Q: The target is a peptidyl-prolyl cis-trans isomerase from Desulforamulus ferrireducens, with this sequence: MAIDLNKQYIAEINTNLGTFKIKLLASQTPVTVNNFVFLAKNNFYDGVKFHRVIKGFMIQTGDPTGTGAGGPGYTFQDELPPVLPYDTGIVAMANSGPNTNGSQFFICNGEGAKALNNNPNYTVFGQVIEGMEVVQKISATPVQKNKFGELSSPIEDIYIESITIKEE

The starting design is a 75-residue minibinder: MEIEQLSEEQFEELVEKNKEFVEEFKRKSQPADSQFVMDSEGNSYFIRIGAEGEVNIAKIIDENFDPKKHKAKKI

Predicted complex (target, then binder):
């Protein structure tokens, strides 16, 4: 286990557009936070793009292939219902159906994310506590069509440079 | 994961051939939802809902993709 449930964890996400901080909800979603901390401490997210950016909804990252279909080579269970409703600043795991969490996560950036509360199928494991303006800067990047035909792929790559995990 | 963009013709043909599945996926799904699927010929795809409710599909061409590991649904 990469975490101690008696400690508070903050992820400092350093991107080429700036830095934001996520409070990790370790006690409420220990499996998910453990996976995230494990991957982050092993530099899994270094150089990983924000491959899907939708202003007013969310920004998505965590796929080392940059396609939206990739992951860490394994899946793990959901921790549901979400501990917080989906709203701006909420961080949740992307998935491809029940119990298919891997490495991809998204950060809600606007009112469109609230619609997810109608069918709350994504583990909430974090909340942005600092640097929400960086998240919104990423969210405002010009986008182009991706290989799915969706207008959500940054024209200029935005990527995670590093993630620093702080224990408190 | 290696994926390939469908041509407009390939997309329209796939959607028409699997219309009942696609309509149900659109009805049940939200923009953060995705699904691995497999056709009767053994081709695999990644399907998801875009922000405006549109269906987006890419073909999986990764030789190491295992549909069972990814819990792909047959269409």
């Amino acid at each position: 286990m990469a975490i101690d449930l008696n400690k508070q964890y903050i992820a400092e996400i350093n991107t080429n557009l700036g830095t934001f901080k996520i409070k990790l909800l370790a006690s409420q979603t220990p499996v998910t936070v453990n996976n995230f901390v494990f991957l982050a401490k092993n530099n899994f997210y270094d150089g990983v793009k924000f491959h899907r950016v939708i202003k007013g909804f969310m920004i998505q990252t965590g796929d080392p292939t940059g396609t939206g279909a990739g992951g860490p080579g394994y899946t793990f269970q959901d921790e549901l219902p979400p501990v917080l409703p989906y709203d701006t600043g909420i961080v949740a795991m992307a998935n491809s159906g029940p119990n298919t969490n891997g490495s991809q996560f998204f950060i809600c950036n606007g009112e469109g994310a609230k619609a997810l509360n109608n069918n709350p199928n994504y583990t909430v494991f974090g909340q942005v506590i600092e640097g929400m303006e960086v998240v919104q800067k990423i969210s405002a990047t010009p986008v182009q069509k991706n290989k799915f035909g969706e207008l959500s792929s940054p024209i200029e790559d935005i990527y995670i440079e590093s993630i620093t995990i702080k224990e408190e | 994961m290696e994926i390939e963009q469908l041509s407009e013709e390939q997309f329209e043909e796939l959607v028409e051939k699997n219309k009942e599945f696609v309509e149900e996926f659109k009805r049940k799904s939200q923009p953060a939802d995705s699904q691995f699927v497999m056709d009767s010929e053994g081709n695999s795809y990644f399907i998801r809902i875009g922000a405006e409710g549109e269906v987006n599909i890419a073909k999986i061409i990764d030789e190491n993709f295992d549909p069972k590991k990814h819990k792909a649904k047959k269409i």

What site does it cover?

A: The target's site combines hydrophobic and aromatic residues, such as Ile54, Phe57, Leu116 and Tyr122, with the charged Arg52 and loops carrying Ala69, Phe148 and Glu150. All structures and binding outcomes here are computed predictions, not experimental measurements. Each substitution is made in the parent sequence, the best design so far, and judged against it.

Q: What does P31N do in the binder?

A: Computed binding goes down. Pro31, in a binder loop, rests against the target's Phe57 and hydrogen-bonds through its backbone to Arg52. Asparagine is more polar and flexible, which may suit that aromatic surface less well, but the design cannot be placed reliably on the target.

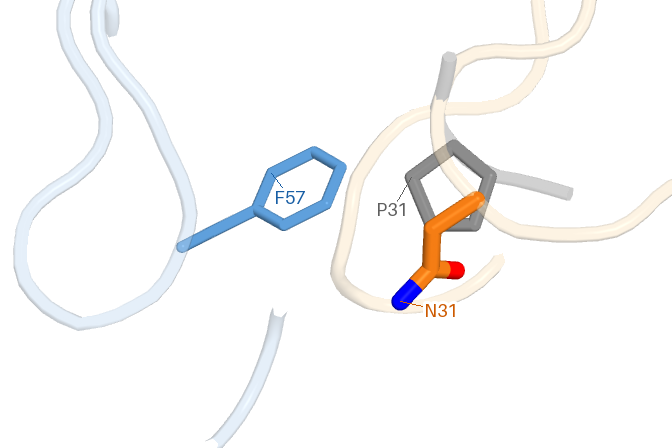
P31N laid onto the parent's pose near target Phe57, with the old side chain gray, the new one orange and target residues blue. Here and below, any dashes link polar atoms that lie close in one sampled model; a bond that most other predictions lack is treated as absent in the text.

Q: And serine there, P31S?

A: This also lowers computed binding, and the new contacts are uncertain. Both polar replacements remove proline's ring, so its rigidity or its fit against the target's Phe57 may matter.

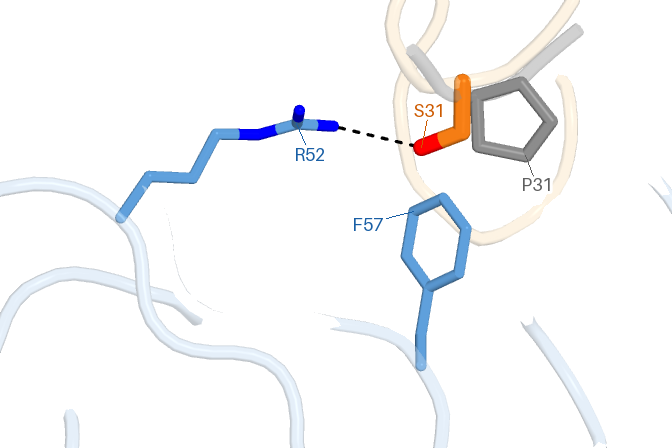
P31S with target Arg52 and Phe57.

Q: What about M1F, at the binder's N-terminus?

A: Computed binding drops. Met1 lies against Ala69 in a target loop. A rigid aromatic ring may fit there less easily than flexible methionine, though the prediction leaves its position unresolved.

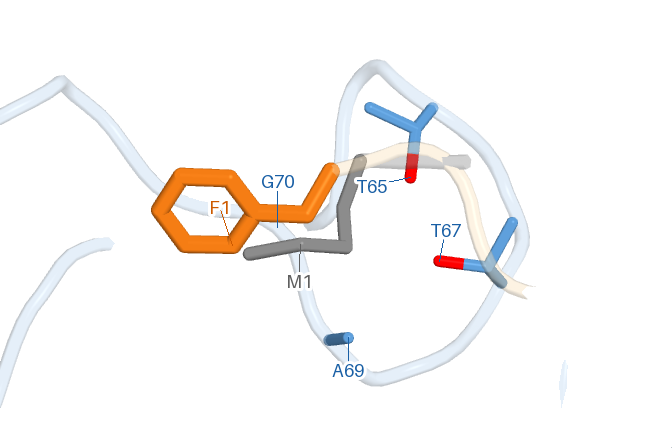
M1F with target Thr65, Thr67, Ala69 and Gly70.

Q: How does Q5D fare?

A: It takes computed binding down. The binder's loop residue Gln5 leans on the target's Lys147. Aspartate offers an opposite charge but is shorter and might lose that packing; there is no dependable structure to confirm this.

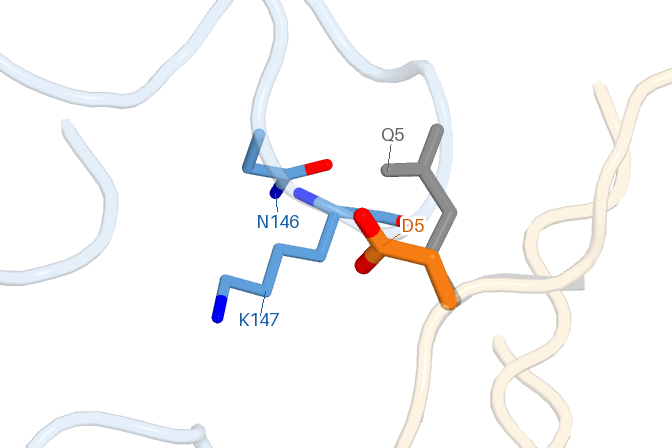
Q5D with target Asn146 and Lys147.

Q: What happens with Q30K?

A: Computed binding falls. From a binder loop, Gln30 touches the target's Leu116 and Asn119 and hydrogen-bonds to the Asn119 backbone. Lysine may be a poor stand-in for that neutral amide, although where it would sit is unclear.

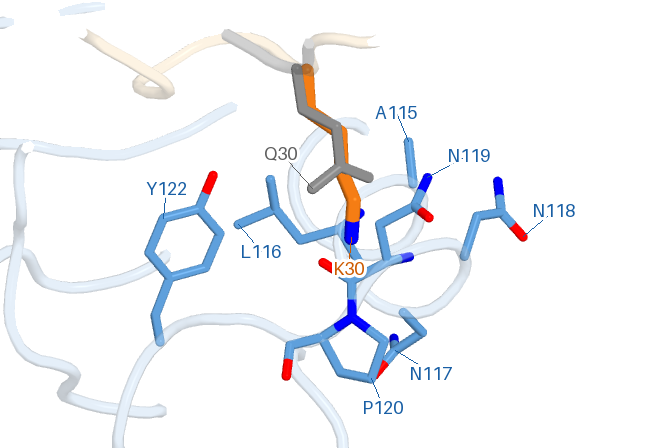
Q30K laid onto the parent's pose, with target residues including Leu116, Asn119 and Tyr122.

Q: And A51L?

A: Computed binding goes down, so the starting design remains the parent sequence. Ala51, in a binder loop, contacts the target's Ile54. Leucine may be too bulky there, but this complex is too uncertain to show a clash.

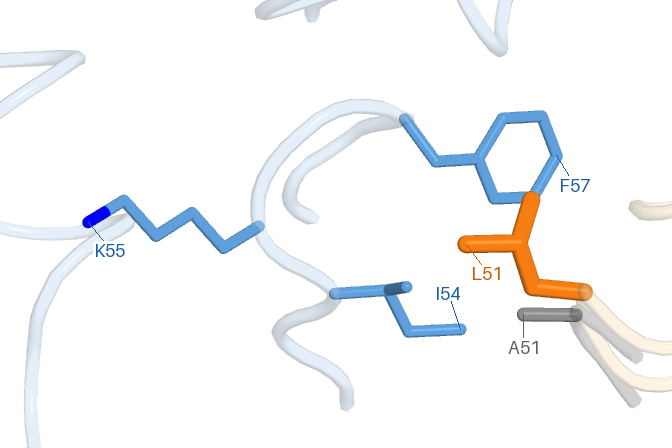
A51L with target Ile54, Lys55 and Phe57.

Q: What does F46M do, in the binder's second strand?

A: Computed binding goes up sharply, and this design becomes the parent sequence. Phe46 contacts the target's Gly68, Ala69 and Phe148, while methionine keeps only Ala69 and Phe148. The contacts alone do not explain so large a gain; perhaps a slimmer, flexible side chain settles more comfortably between these loops.

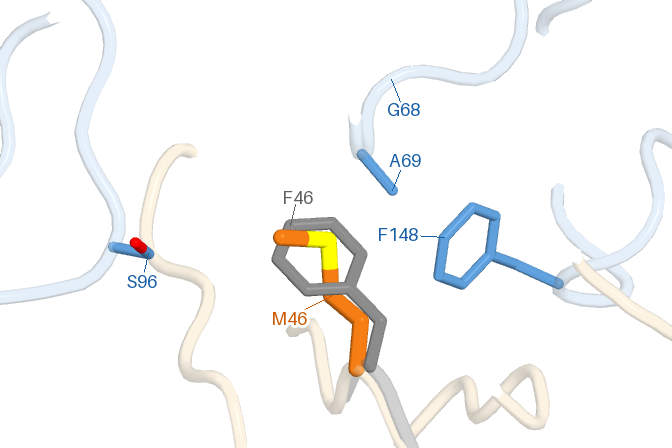
F46M with target Gly68, Ala69, Ser96 and Phe148.

Q: With Met46 in place, what about A51P?

A: It raises computed binding and is carried forward. Proline retains alanine's contact with the target's Ile54 and also reaches Glu150. Its compact ring may add packing and steady the loop without leucine's bulk, though the leucine design has a different parent.

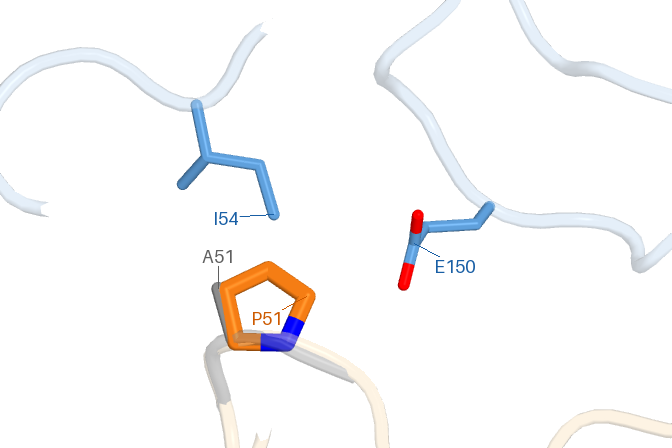
A51P with target Ile54 and Glu150.

Q: What if phenylalanine returns, with M46F?

A: Computed binding falls steeply, so Met46 stays. The ring again touches the target's Gly68 alongside Ala69 and Phe148. Elsewhere, binder Pro51 loses contact with target Glu150, and binder Ala32 loses a backbone hydrogen bond to target Tyr122. This suggests that the ring shifts how the whole binder sits.

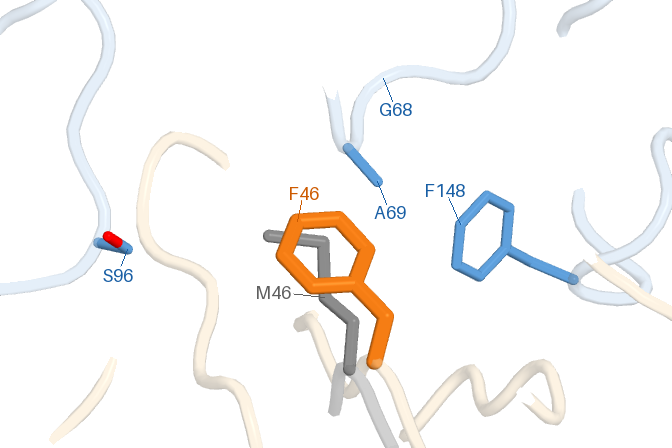
M46F with target Gly68, Ala69, Ser96 and Phe148.

Q: How does M1P compare with the parent sequence?

A: Its computed binding is lower. Proline keeps the contact with target Ala69 and adds a backbone hydrogen bond to Thr67, but the binder's Lys71 loses its hydrogen bond to the backbone of target Asn99. The new bond may not make up for that loss, or for methionine's long side chain.

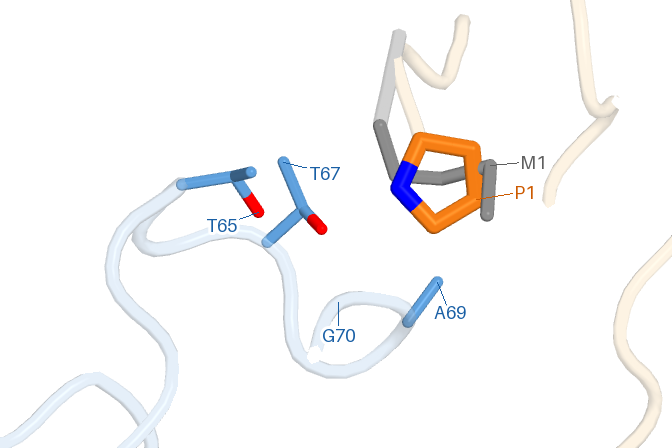
M1P with target Thr65, Thr67, Ala69 and Gly70.

Q: What about A32L, in the binder's first strand?

A: Computed binding goes up, and Leu32 joins the parent sequence. Alanine touches the target's Leu116 and Tyr122; leucine keeps both and extends to Phe57, Met58 and Phe106. Filling this hydrophobic pocket probably outweighs the loss of the backbone hydrogen bond to Tyr122.

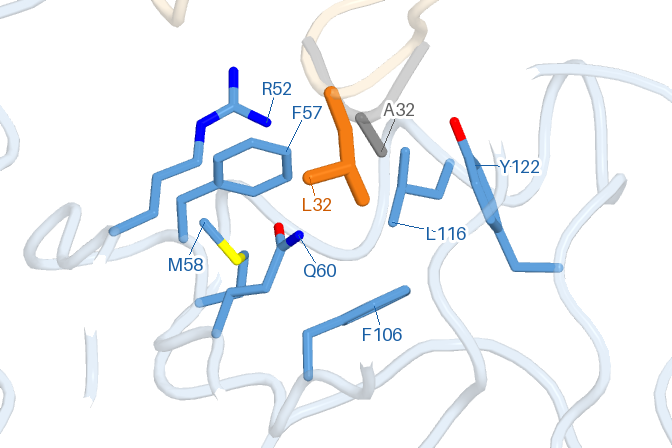
A32L with target residues including Phe57, Met58, Phe106, Leu116 and Tyr122.

Q: What does the charge reversal R48E do?

A: Computed binding is about level, and the parent keeps Arg48. On the binder's second strand, this arginine forms a salt bridge with the target's Glu150 but lies against its positively charged Arg52. Glutamate pairs with Arg52 instead and sits near the negative Glu150, apparently trading one attraction and repulsion for another. Both side chains touch target Phe148. Binder Leu32 also gains a backbone hydrogen bond to target Tyr122, with no net benefit.

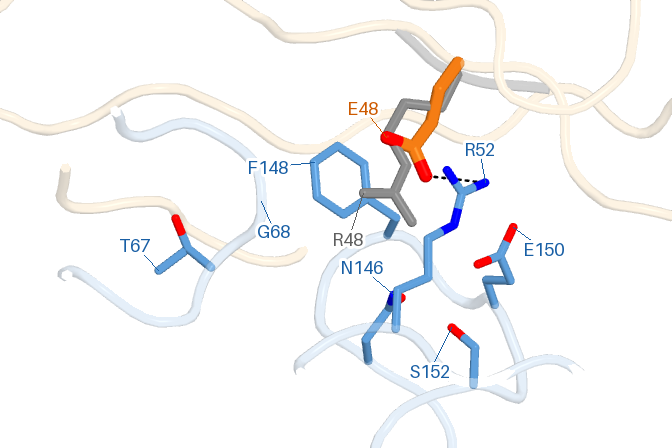
R48E with target residues including Arg52, Phe148 and Glu150.

Q: And G50K, on the same strand?

A: Computed binding goes down a long way. Gly50 only grazes the target's Arg52 and Glu150, and lysine makes similarly faint contact with Gly149 and Glu150. Binder Pro51 exchanges target Glu150 for Phe57, while the backbone bond from binder Leu32 to target Tyr122 appears. Glycine may allow a backbone shape that lysine disturbs, but the contacts do not settle the cause.

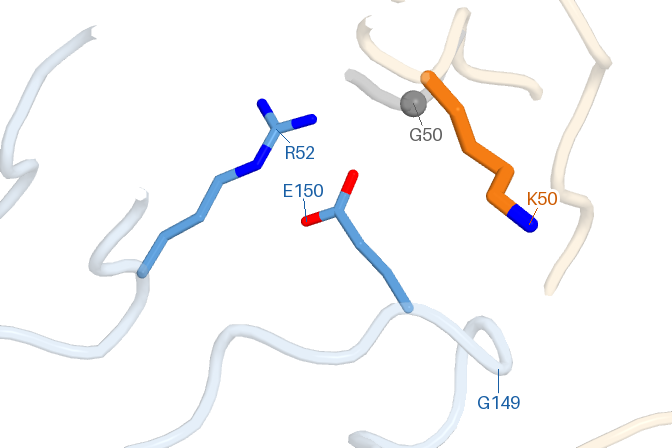
G50K with target Arg52, Gly149 and Glu150.

Q: What comes of M1I?

A: Computed binding declines. Isoleucine keeps target Ala69, adds Gly70 and makes backbone hydrogen bonds to Thr65 and Thr67; binder Leu32 gains its backbone bond to target Tyr122 too. These added contacts do not account for a decline. Since phenylalanine and proline also do worse here, methionine's flexible, unbranched shape may be what suits this spot.

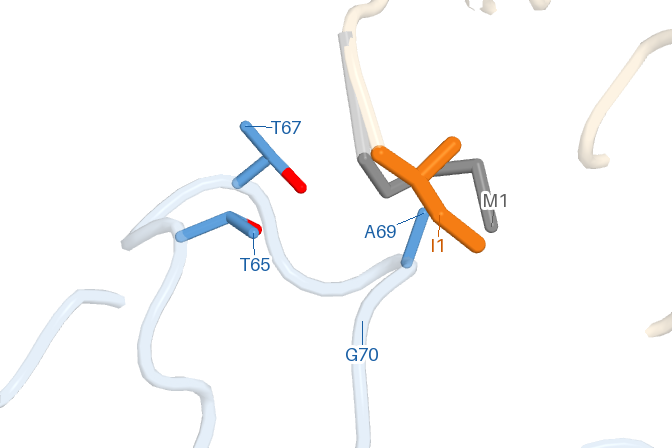
M1I with target Thr65, Thr67, Ala69 and Gly70.

Q: How about I57L, in the binder's third strand?

A: Computed binding is essentially unchanged, so Ile57 stays. Either side chain only brushes the target's Lys147 and Phe148, which probably leaves little for this conservative substitution to alter.

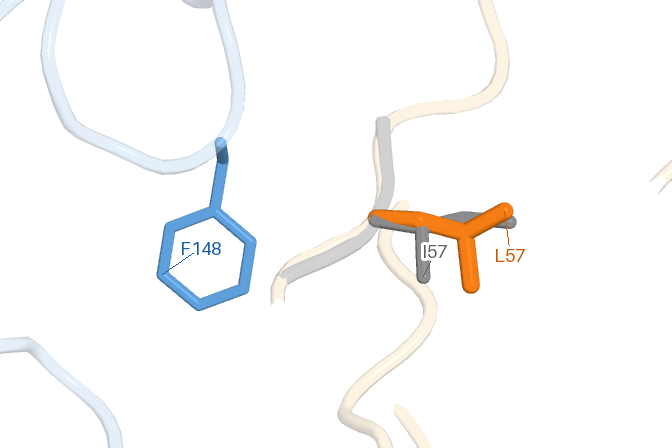
I57L with target Phe148.

Q: Which design comes out best overall?

A: The one carrying F46M, A51P and A32L. Its computed binding is far above that of the starting design, and its interface is predicted with confidence.

Its sequence is: MEIEQLSEEQFEELVEKNKEFVEEFKRKSQPLDSQFVMDSEGNSYMIRIGPEGEVNIAKIIDENFDPKKHKAKKI

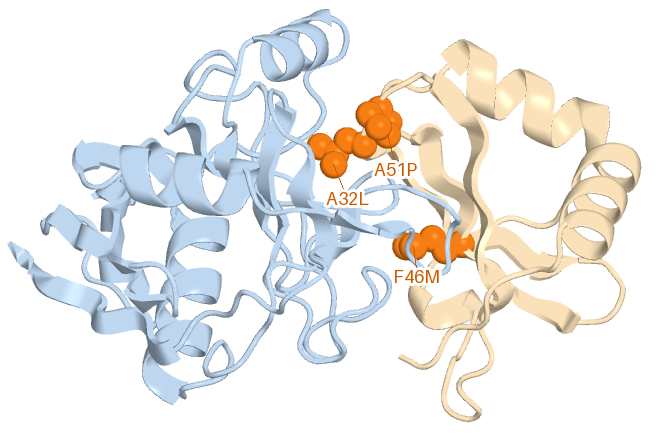
The whole final complex, with the target pale blue, the binder pale orange and the side chains changed by A32L, F46M and A51P as orange spheres.

Q: What does this target want from a binder?

A: The predictions favor nonpolar side chains shaped to each spot. Leucine at binder position 32 fills the target pocket of Phe57, Met58, Phe106, Leu116 and Tyr122. Flexible methionine at 46 fits between target Ala69 and Phe148, and compact proline at 51 meets target Ile54 and Glu150.

They also favor keeping the binder's Met1 and Gly50, along with Gln5, Gln30 and Pro31, although the reasons for those three are less certain. Position 48 faces both a positive and a negative target residue and accepts arginine or glutamate, while peripheral position 57 accepts isoleucine or leucine.

In the model, the binder's Ile3, Asn56 and Ala58 also gather around target Phe148, and binder Asp33, Ser34, Ile49 and Lys71 supply hydrogen bonds, but no substitution tests their importance.

Above all, the predictions argue against phenylalanine at 46 and lysine at 50, and they also disfavor leucine at 51 and small polar residues at 31. Extra contacts or hydrogen bonds alone are an unreliable guide to whether computed binding goes up.